# Fitting a nanobody to a DUF1805 domain-containing protein

This site on a DUF1805 domain-containing protein from Euryarchaeota mixes exposed aliphatic side chains with arginines, glutamates and open backbone groups. A binder has to cover the greasy parts while replacing the hydrogen bonds that the polar parts would otherwise make with water.

The target sequence: MAQQILCHQRTRLSYKDAFGYVIPVGETSLMTWVTDEGMIGTEGFDIEALAVFGVPAAIVGVSEESTLETLDDLMDAEVKAANLPAVQRRVEIGMSGREALNRM

The starting binder, a 123-residue nanobody: EVKLVESGGGLVQPGGSLRLSCAASGGSSDIYIMGWYRQTPGKQRDLVADILNDDSTEYGDSVKGRFTISRDNTKNTVYLQMNSLKPEDTAVYYCARVEYYRSGGYLVNYRYWGQGTQVTVSS

Structure prediction before any mutation:
């Protein structure tokens, strides 16, 4: 029996756990780390829609010459955009994904 | 373009008080954070306190209960009241302002720094 397996990882942030997911979509992947309150992710997540539900969220990325390949890459990548709930948690452009997720 | 001018630094004895001011000129966003960071030689700038346009505040752990940030919107100015000063509070204090703008459905920001003002706590 074959099943589609989502990659699921857990890591400890400063004060809470985070859970990582890799979702294959076509020839690319959506990747995210989530906490009990918010998330960071690759482009493709609709963080404006999450703001309607009060969920803090940020998009992380790397330079144009690089790509995000693993969940650990997201933690070291830079915040490129945030929604209002994340801004209320003091998320800023240029933070590492880990630093931003610690606020969420 | 935003310009930030700090004032109020100086030399004070342990247990004393100082009040820092930071006046902003420019800035057009409804969503912004202003606050204070401090730096000692060889170390990164650490958050001291900030205040968002909704009046919510954050403080660094080492200053909670001793420092208070406040804002006067009519003067586009934030203040940092520093009480019960300790030698460990000696640093250059930098005002910072983060302005958020909508870009499509997202918020992006620019961060601005003042020139810094020296605070020295010494017996």
């Amino acid at each position: 029996m074959a099943q589609q397996i989502l990659c699921h990882q857990r890591t400890r942030l400063s004060y809470k756990d985070a859970f990582g997911y890799v979702i294959p979509v076509g020839e690319t992947s959506l990747m995210t780390w989530v906490t009990d309150e918010g998330m960071i992710g690759t482009e493709g997540f609709d963080i404006e829609a999450l703001a309607v539900f009060g969920v803090p969220a940020a998009i992380v990325g790397v330079s144009e010459e690089s790509t995000l390949e693993t969940l650990d890459d997201l933690m070291d990548a830079e915040v490129k955009a945030a929604n209002l709930p994340a801004v209320q948690r003091r998320v800023e452009i240029g933070m590492s994904g880990r630093e931003a997720l610690n606020r969420m | 373009e935003v310009k930030l001018v700090e004032s109020g630094g100086g030399l004070v004895q342990p247990g004393g008080s100082l009040r820092l001011s930071c006046a902003a000129s420019g800035g057009s966003s409804d969503i912004y954070i202003m606050g204070w960071y401090r730096q000692t030689p060889g170390k990164q700038r650490d958050l001291v306190a900030d205040i968002l346009n909704d009046d919510s505040t954050e403080y660094g752990d080492s200053v909670k209960g001793r420092f208070t940030i406040s804002r006067d919107n009519t003067k586009n100015t934030v203040y940092l009241q520093m009480n019960s000063l300790k030698p460990e509070d000696t640093a250059v204090y930098y005002c910072a302002r983060v302005e958020y703008y909508r870009s499509g459905g997202y918020l992006v920001n620019y961060r601005y720094w003042g020139q810094g003002t020296q605070v020295t706590v010494s017996s």

All structures and outcomes here are computed from models of the interface, not measured. Residues are numbered sequentially along each chain, without an antibody numbering scheme. Each trial makes one or more substitutions in the incumbent, the best design so far.

## CDR2 and the target's R90

Q: Binder S56 hydrogen-bonds to target R90 through both backbone and side chain. Could S to I at position 56 weaken the interaction?

A: Yes, it is predicted to weaken it, and the variant has no reliable bound structure. Isoleucine lacks the hydroxyl and adds bulk, which probably disrupts this polar contact. The starting design stays.

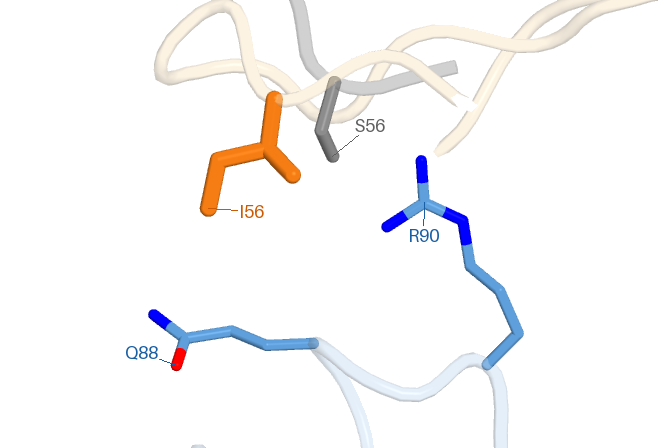
S to I at position 56 near target Q88 and R90, with the old side chain gray, the new one orange and target residues blue. Only one of the repeated predictions is pictured each time, with dashes for its possible hydrogen bonds; the text follows the consensus of the predictions, so the two can differ.

## CDR3 and the hydrophobic patch

Q: Binder Y106 rests against target I47 and A81. Is the variant with Y to H at position 106 a poorer binder than the incumbent?

A: No, it is modelled as equivalent, and the incumbent stays. Histidine keeps the contact with A81 but loses I47, suggesting that touching I47 is not essential.

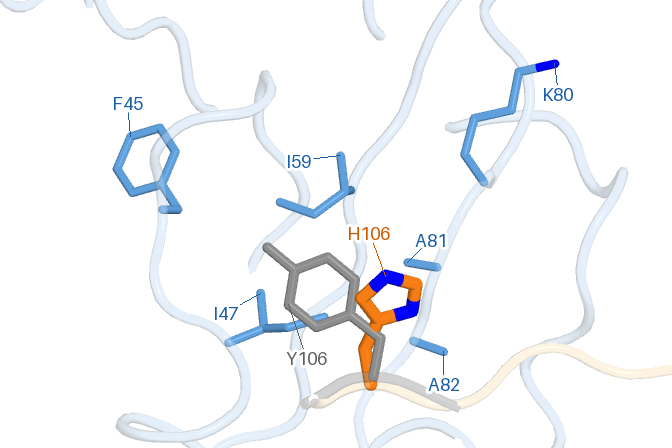
Y to H at position 106, near target I47 and A81.

Q: Binder I33 touches target R90, and Y106 touches I47 and A81. Binder Y100 lies on target V87 and hydrogen-bonds to the V91 backbone. Is it neutral to combine I to M at position 33, Y to Q at position 100 and Y to M at position 106?

A: No, it is predicted to be highly detrimental. No dependable pose emerges. Losing two aromatic rings may matter, but this trial cannot separate the substitutions.

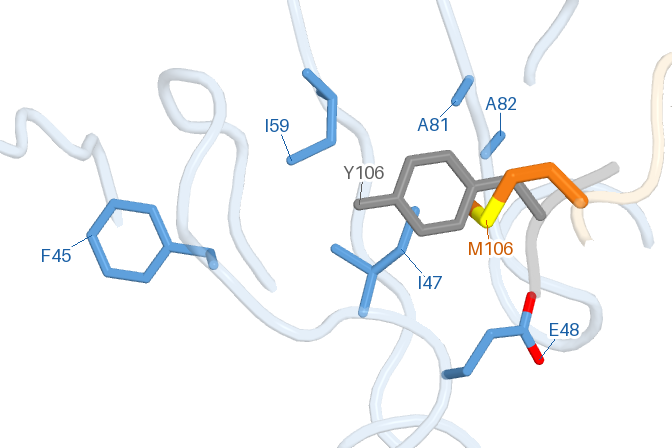
Y to M at position 106, near target I47 and A81.

Q: What would you expect from Y to M at position 100 alone, replacing the tyrosine that meets target V87 and V91?

A: Expect much weaker binding. The variant cannot be placed on the target with confidence. Methionine is hydrophobic but offers neither a flat ring nor a hydroxyl, so tyrosine's combination of packing and hydrogen bonding probably matters.

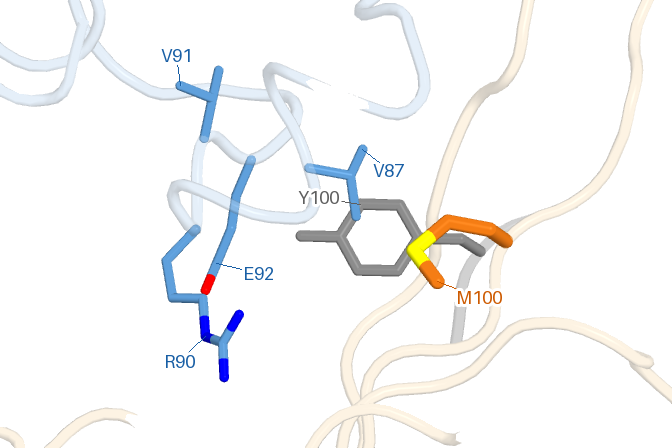
Y to M at position 100, near target V87 and V91.

Q: Binder L107 nestles against target L84 and V87 and makes a backbone-to-backbone hydrogen bond with A82. Could L to I at position 107 weaken the interaction?

A: Yes, the prediction is weaker binding. Isoleucine keeps those contacts and adds target N83, while binder R102 gains a salt bridge to target E48. The contacts do not explain the loss, though branching nearer the backbone may fit less comfortably.

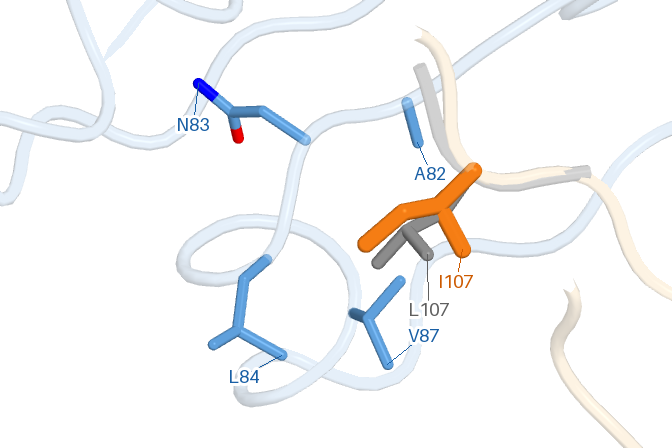
L to I at position 107, near target A82, N83, L84 and V87.

Q: Binder E58 touches target R90, L107 meets A82, L84 and V87, and binder R111 forms a salt bridge with target E92. Do E to D at position 58, L to K at position 107 and R to S at position 111 make a poorer binder?

A: Yes, a far poorer one is predicted, with no trustworthy pose. Charge on the hydrophobic patch and a lost salt bridge are both plausible causes. The starting design remains the incumbent.

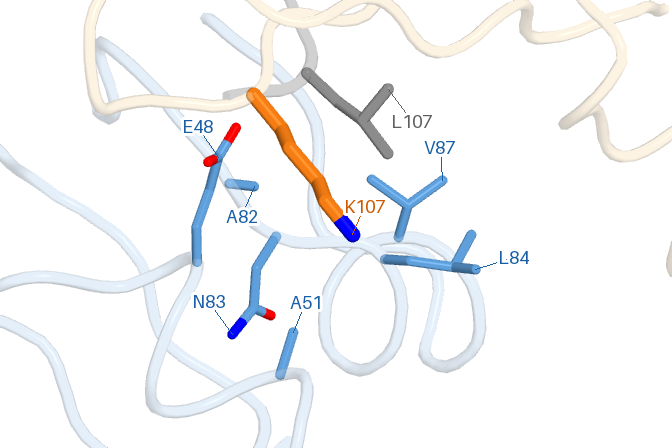
L to K at position 107, near target A82, L84 and V87.

## Loop positions beside the interface

Q: Binder Y110, in CDR3, makes no lasting contact with the target. Is Y to E at position 110 neutral for binding?

A: No, it is computed to be beneficial and is carried forward. Glutamate has no lasting contact either, so the contacts leave the gain unexplained. An effect on loop shape is possible.

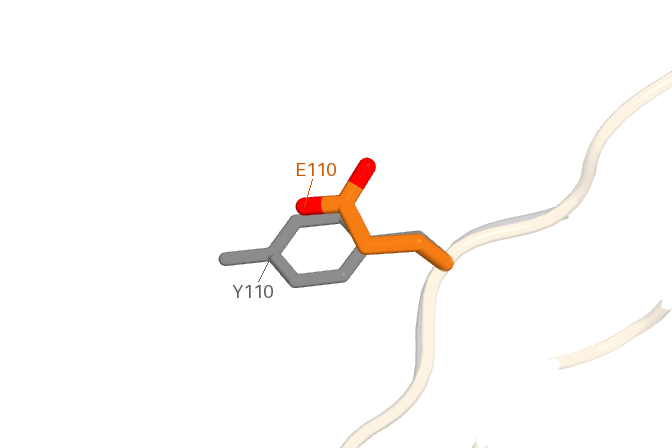
Y to E at position 110, with no target residue close enough to draw.

Q: Binder N53, in CDR2, also lacks a consistent target partner. What would you expect from N to S at position 53?

A: Expect stronger binding, probably, and S53 joins E110 in the incumbent. Serine finds no consistent partner, so the benefit may be indirect, perhaps through the loop that presents binder L52 and S56.

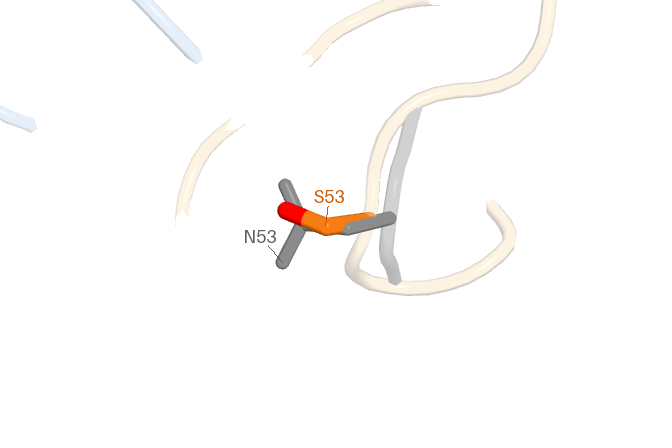
N to S at position 53, with no target residue close enough to draw.

## The charged residues around the patch

Q: Binder E58, V98 and V108 lie against target R90, E92 and I93, respectively. Could E to R at position 58, V to A at position 98 and V to T at position 108 together weaken the interaction?

A: Unlikely; they are predicted to strengthen it, and all three are kept. T108 touches target A81 as well as I93, while A98 only grazes E92. R58 still lies on R90, despite the like charges of target R90 and R103. The added packing may help, but no substitution can be credited alone.

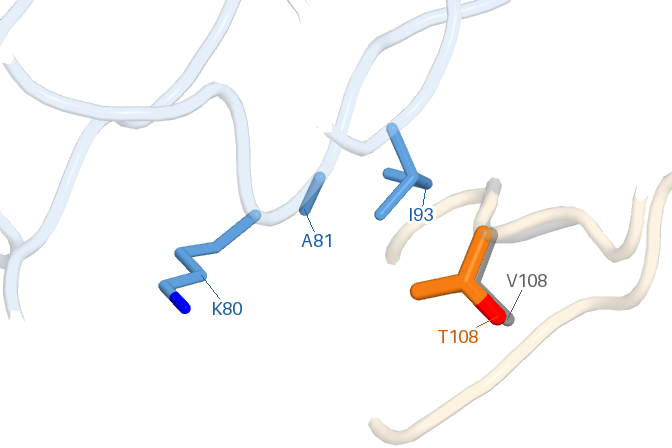
V to T at position 108, near target K80, A81 and I93.

Q: Binder Y106 still rests on target I47 and A81. Is the variant with Y to R at position 106 a poorer binder than the incumbent?

A: No, it is modelled as a better binder and becomes the incumbent. Arginine keeps both contacts and adds a salt bridge to target E43. Its long chain apparently replaces the ring's packing while delivering a charge to the acid, a pairing that histidine does not make.

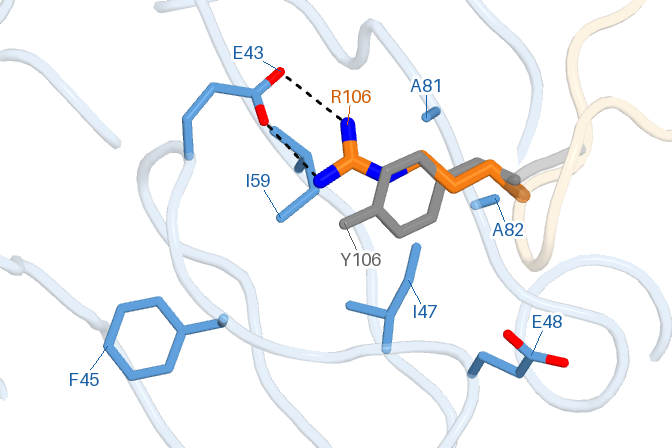
Y to R at position 106, near target E43, I47 and A81.

Q: Binder R111 forms a salt bridge with target E92. Is R to Y at position 111 a neutral substitution?

A: No, it is predicted to be very detrimental. Tyrosine touches E92 and hydrogen-bonds to it, but binder N109 loses its own contact with E92. A neutral hydrogen bond seems a poor replacement for the charge pair.

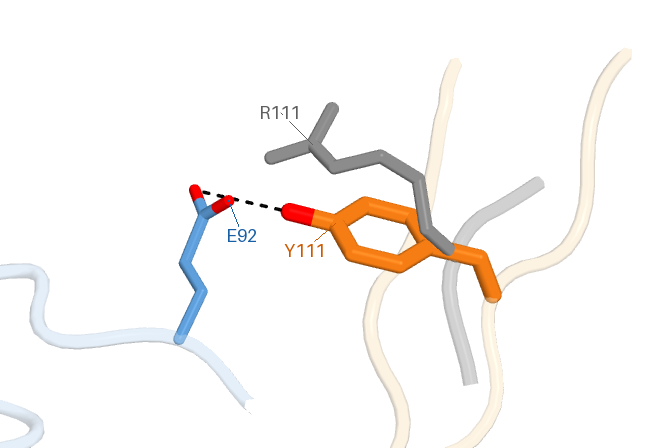
R to Y at position 111, beside target E92.

## Along the target's R90 to I93 loop

Q: Binder S56 hydrogen-bonds to target R90, T57 brushes it, and Y100 meets target V87 and V91. What would you expect from S to K at position 56, T to R at position 57 and Y to D at position 100?

A: Expect far weaker binding. The bound arrangement is uncertain. New positive charges near R90 could be repelled, and aspartate is probably too short and polar to replace tyrosine, though their separate effects are unknown.

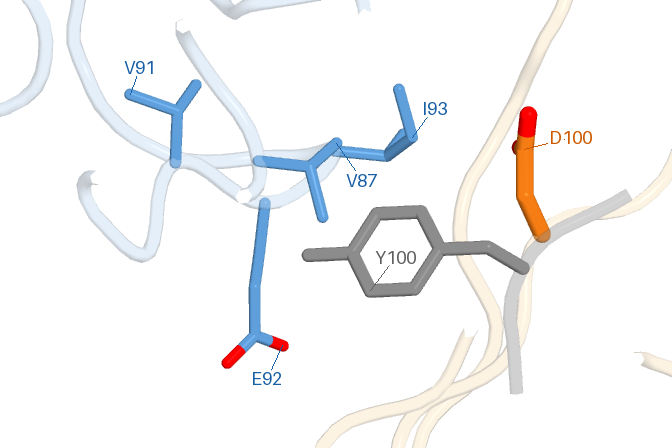
Y to D at position 100, overlaid on the earlier design's pose, near target V87, V91 and E92.

Q: Binder R102 has no stable target contact, while R106 meets target E43, I47 and A81. Binder N109 touches target E92 and I93 and hydrogen-bonds to the I93 backbone. Could R to T at position 102, R to Y at position 106 and N to K at position 109 weaken the interaction?

A: Yes, a large loss is predicted, and no convincing complex emerges. Restoring tyrosine undoes an earlier gain, and lysine may be unable to copy asparagine's hydrogen bond.

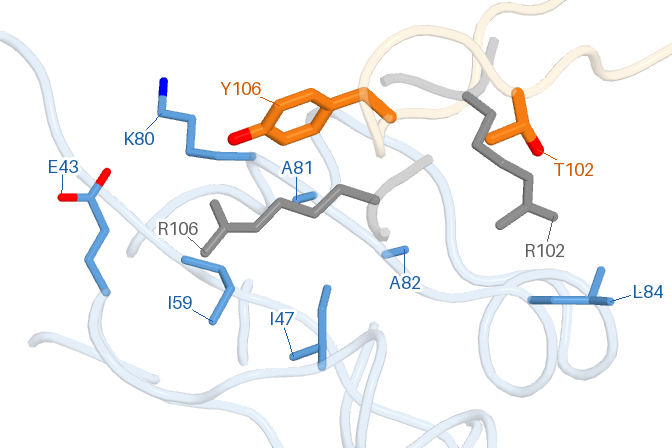
R to Y at position 106 and R to T at position 102, with target E43, I47, A81 and L84.

Q: Binder R111 pairs with the charge of target E92. Does R to H at position 111 give a poorer binder than the incumbent?

A: Yes, a far poorer one in the prediction. Like tyrosine, histidine touches and hydrogen-bonds to E92, while binder N109 loses contact with it. Histidine is shorter than arginine and mostly uncharged, so both trials point to a need for charge and reach.

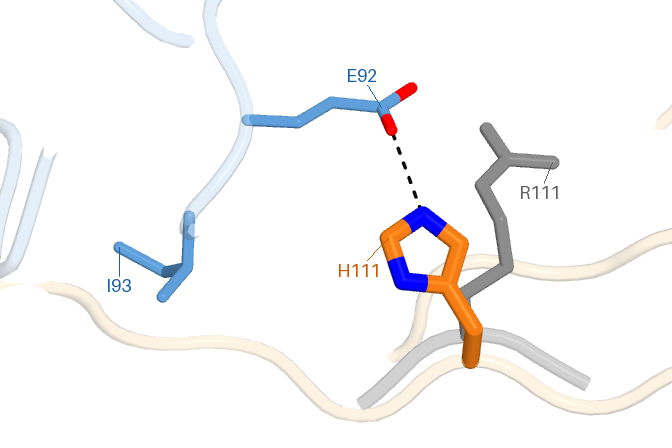
R to H at position 111, near target E92 and I93.

Q: Binder R58 lies against target R90, with target R103 also nearby. Is R to T at position 58 neutral for binding?

A: Yes, it is computed to be about neutral, and R58 stays. Threonine only skims R90. Lost packing may offset relief from repulsion, or the position may contribute little; either way, arginine seems dispensable here.

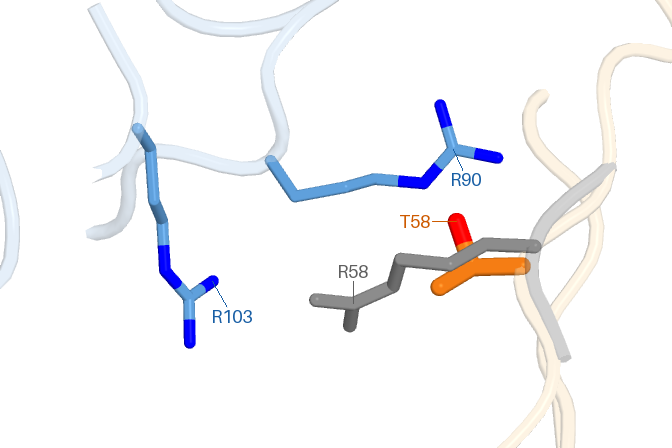
R to T at position 58, near target R90 and R103.

## The target's L84 to Q88 helix and adjoining loop

Q: Binder I31 touches target L84, L52 touches Q88, and N109 meets E92 and I93. What would you expect from I to A at position 31, L to V at position 52 and N to Q at position 109?

A: Expect much weaker binding. No pose is reliable enough to interpret. Smaller side chains may uncover the helix, and a longer amide may miss the I93 backbone, but neither effect is isolated.

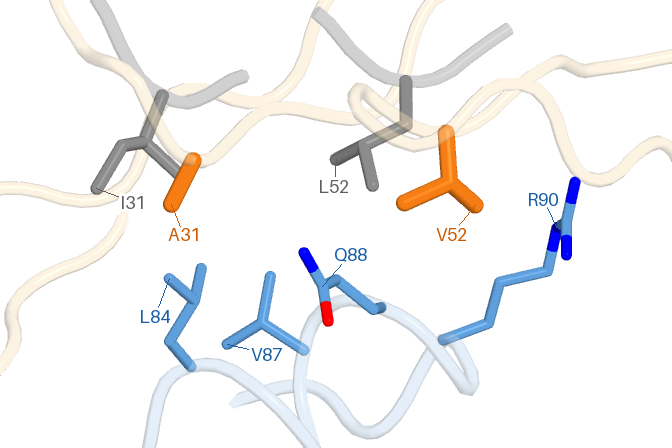
L to V at position 52 and I to A at position 31, near target L84 and Q88.

Q: Binder S56 hydrogen-bonds to target R90, Y100 meets V87 and V91, and R111 pairs with E92. Could S to I at position 56, Y to S at position 100 and R to G at position 111 weaken the interaction?

A: Yes, they are predicted to weaken it greatly, leaving no well-defined pose. Single substitutions at each position are already unfavorable, so several useful contacts are probably lost together.

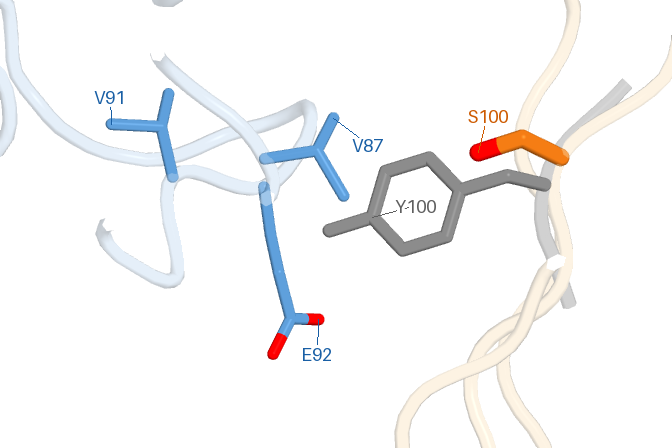
Y to S at position 100, overlaid on the earlier design's pose, near target V87, V91 and E92.

Q: Binder T57 makes only glancing contact with target R90. Is the variant with T to N at position 57 a poorer binder than the incumbent?

A: No, it is modelled as equivalent, and the incumbent stays. Asparagine touches R90 just as lightly, suggesting that neither side chain contributes much.

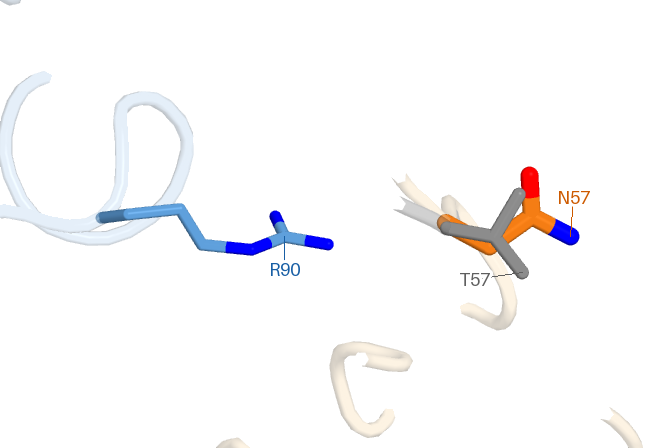
T to N at position 57, beside target R90.

## The whole interface

The best design carries N to S at position 53, E to R at 58, V to A at 98, Y to R at 106, V to T at 108 and Y to E at 110. It is predicted to bind far better than the starting nanobody, with a confidently modelled interface.

Its sequence: EVKLVESGGGLVQPGGSLRLSCAASGGSSDIYIMGWYRQTPGKQRDLVADILSDDSTRYGDSVKGRFTISRDNTKNTVYLQMNSLKPEDTAVYYCARAEYYRSGGRLTNERYWGQGTQVTVSS

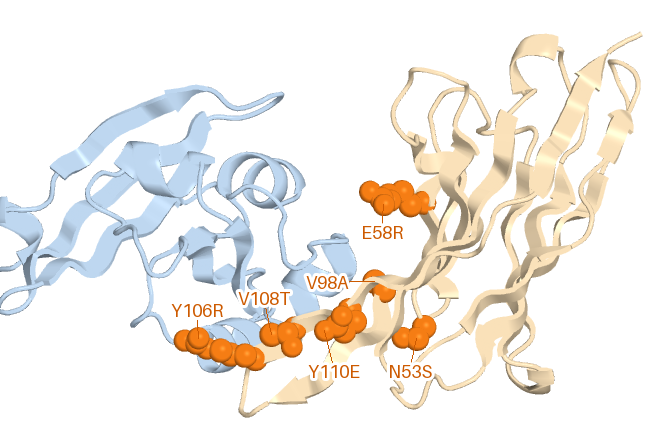
The final complex, with the target pale blue, the binder pale orange and side chains that differ from the start as orange spheres.

The predictions favor a CDR3 with tyrosine at 100 to cover target V87 and bond to the V91 backbone, leucine at 107 against L84 and V87, and arginines at 106 and 111 to pair with target E43 and E92. In CDR2, they favor a small hydrogen-bonding serine at 56 beside target R90. Binder S53 and E110 help without lasting contacts, while R58, A98 and T108 are supported only as a group.

The modelled interface also uses binder D50 in a salt bridge with target R90, N109 against the target's I93 backbone, and the binder's hydrophobic I31, I33 and L52, though none is tested alone. Positions 57 and 58 tolerate some variation. The predictions argue against isoleucine at 56 or 107, giving up the tyrosine at 100, and trading the salt bridge at 111 for a neutral hydrogen bond.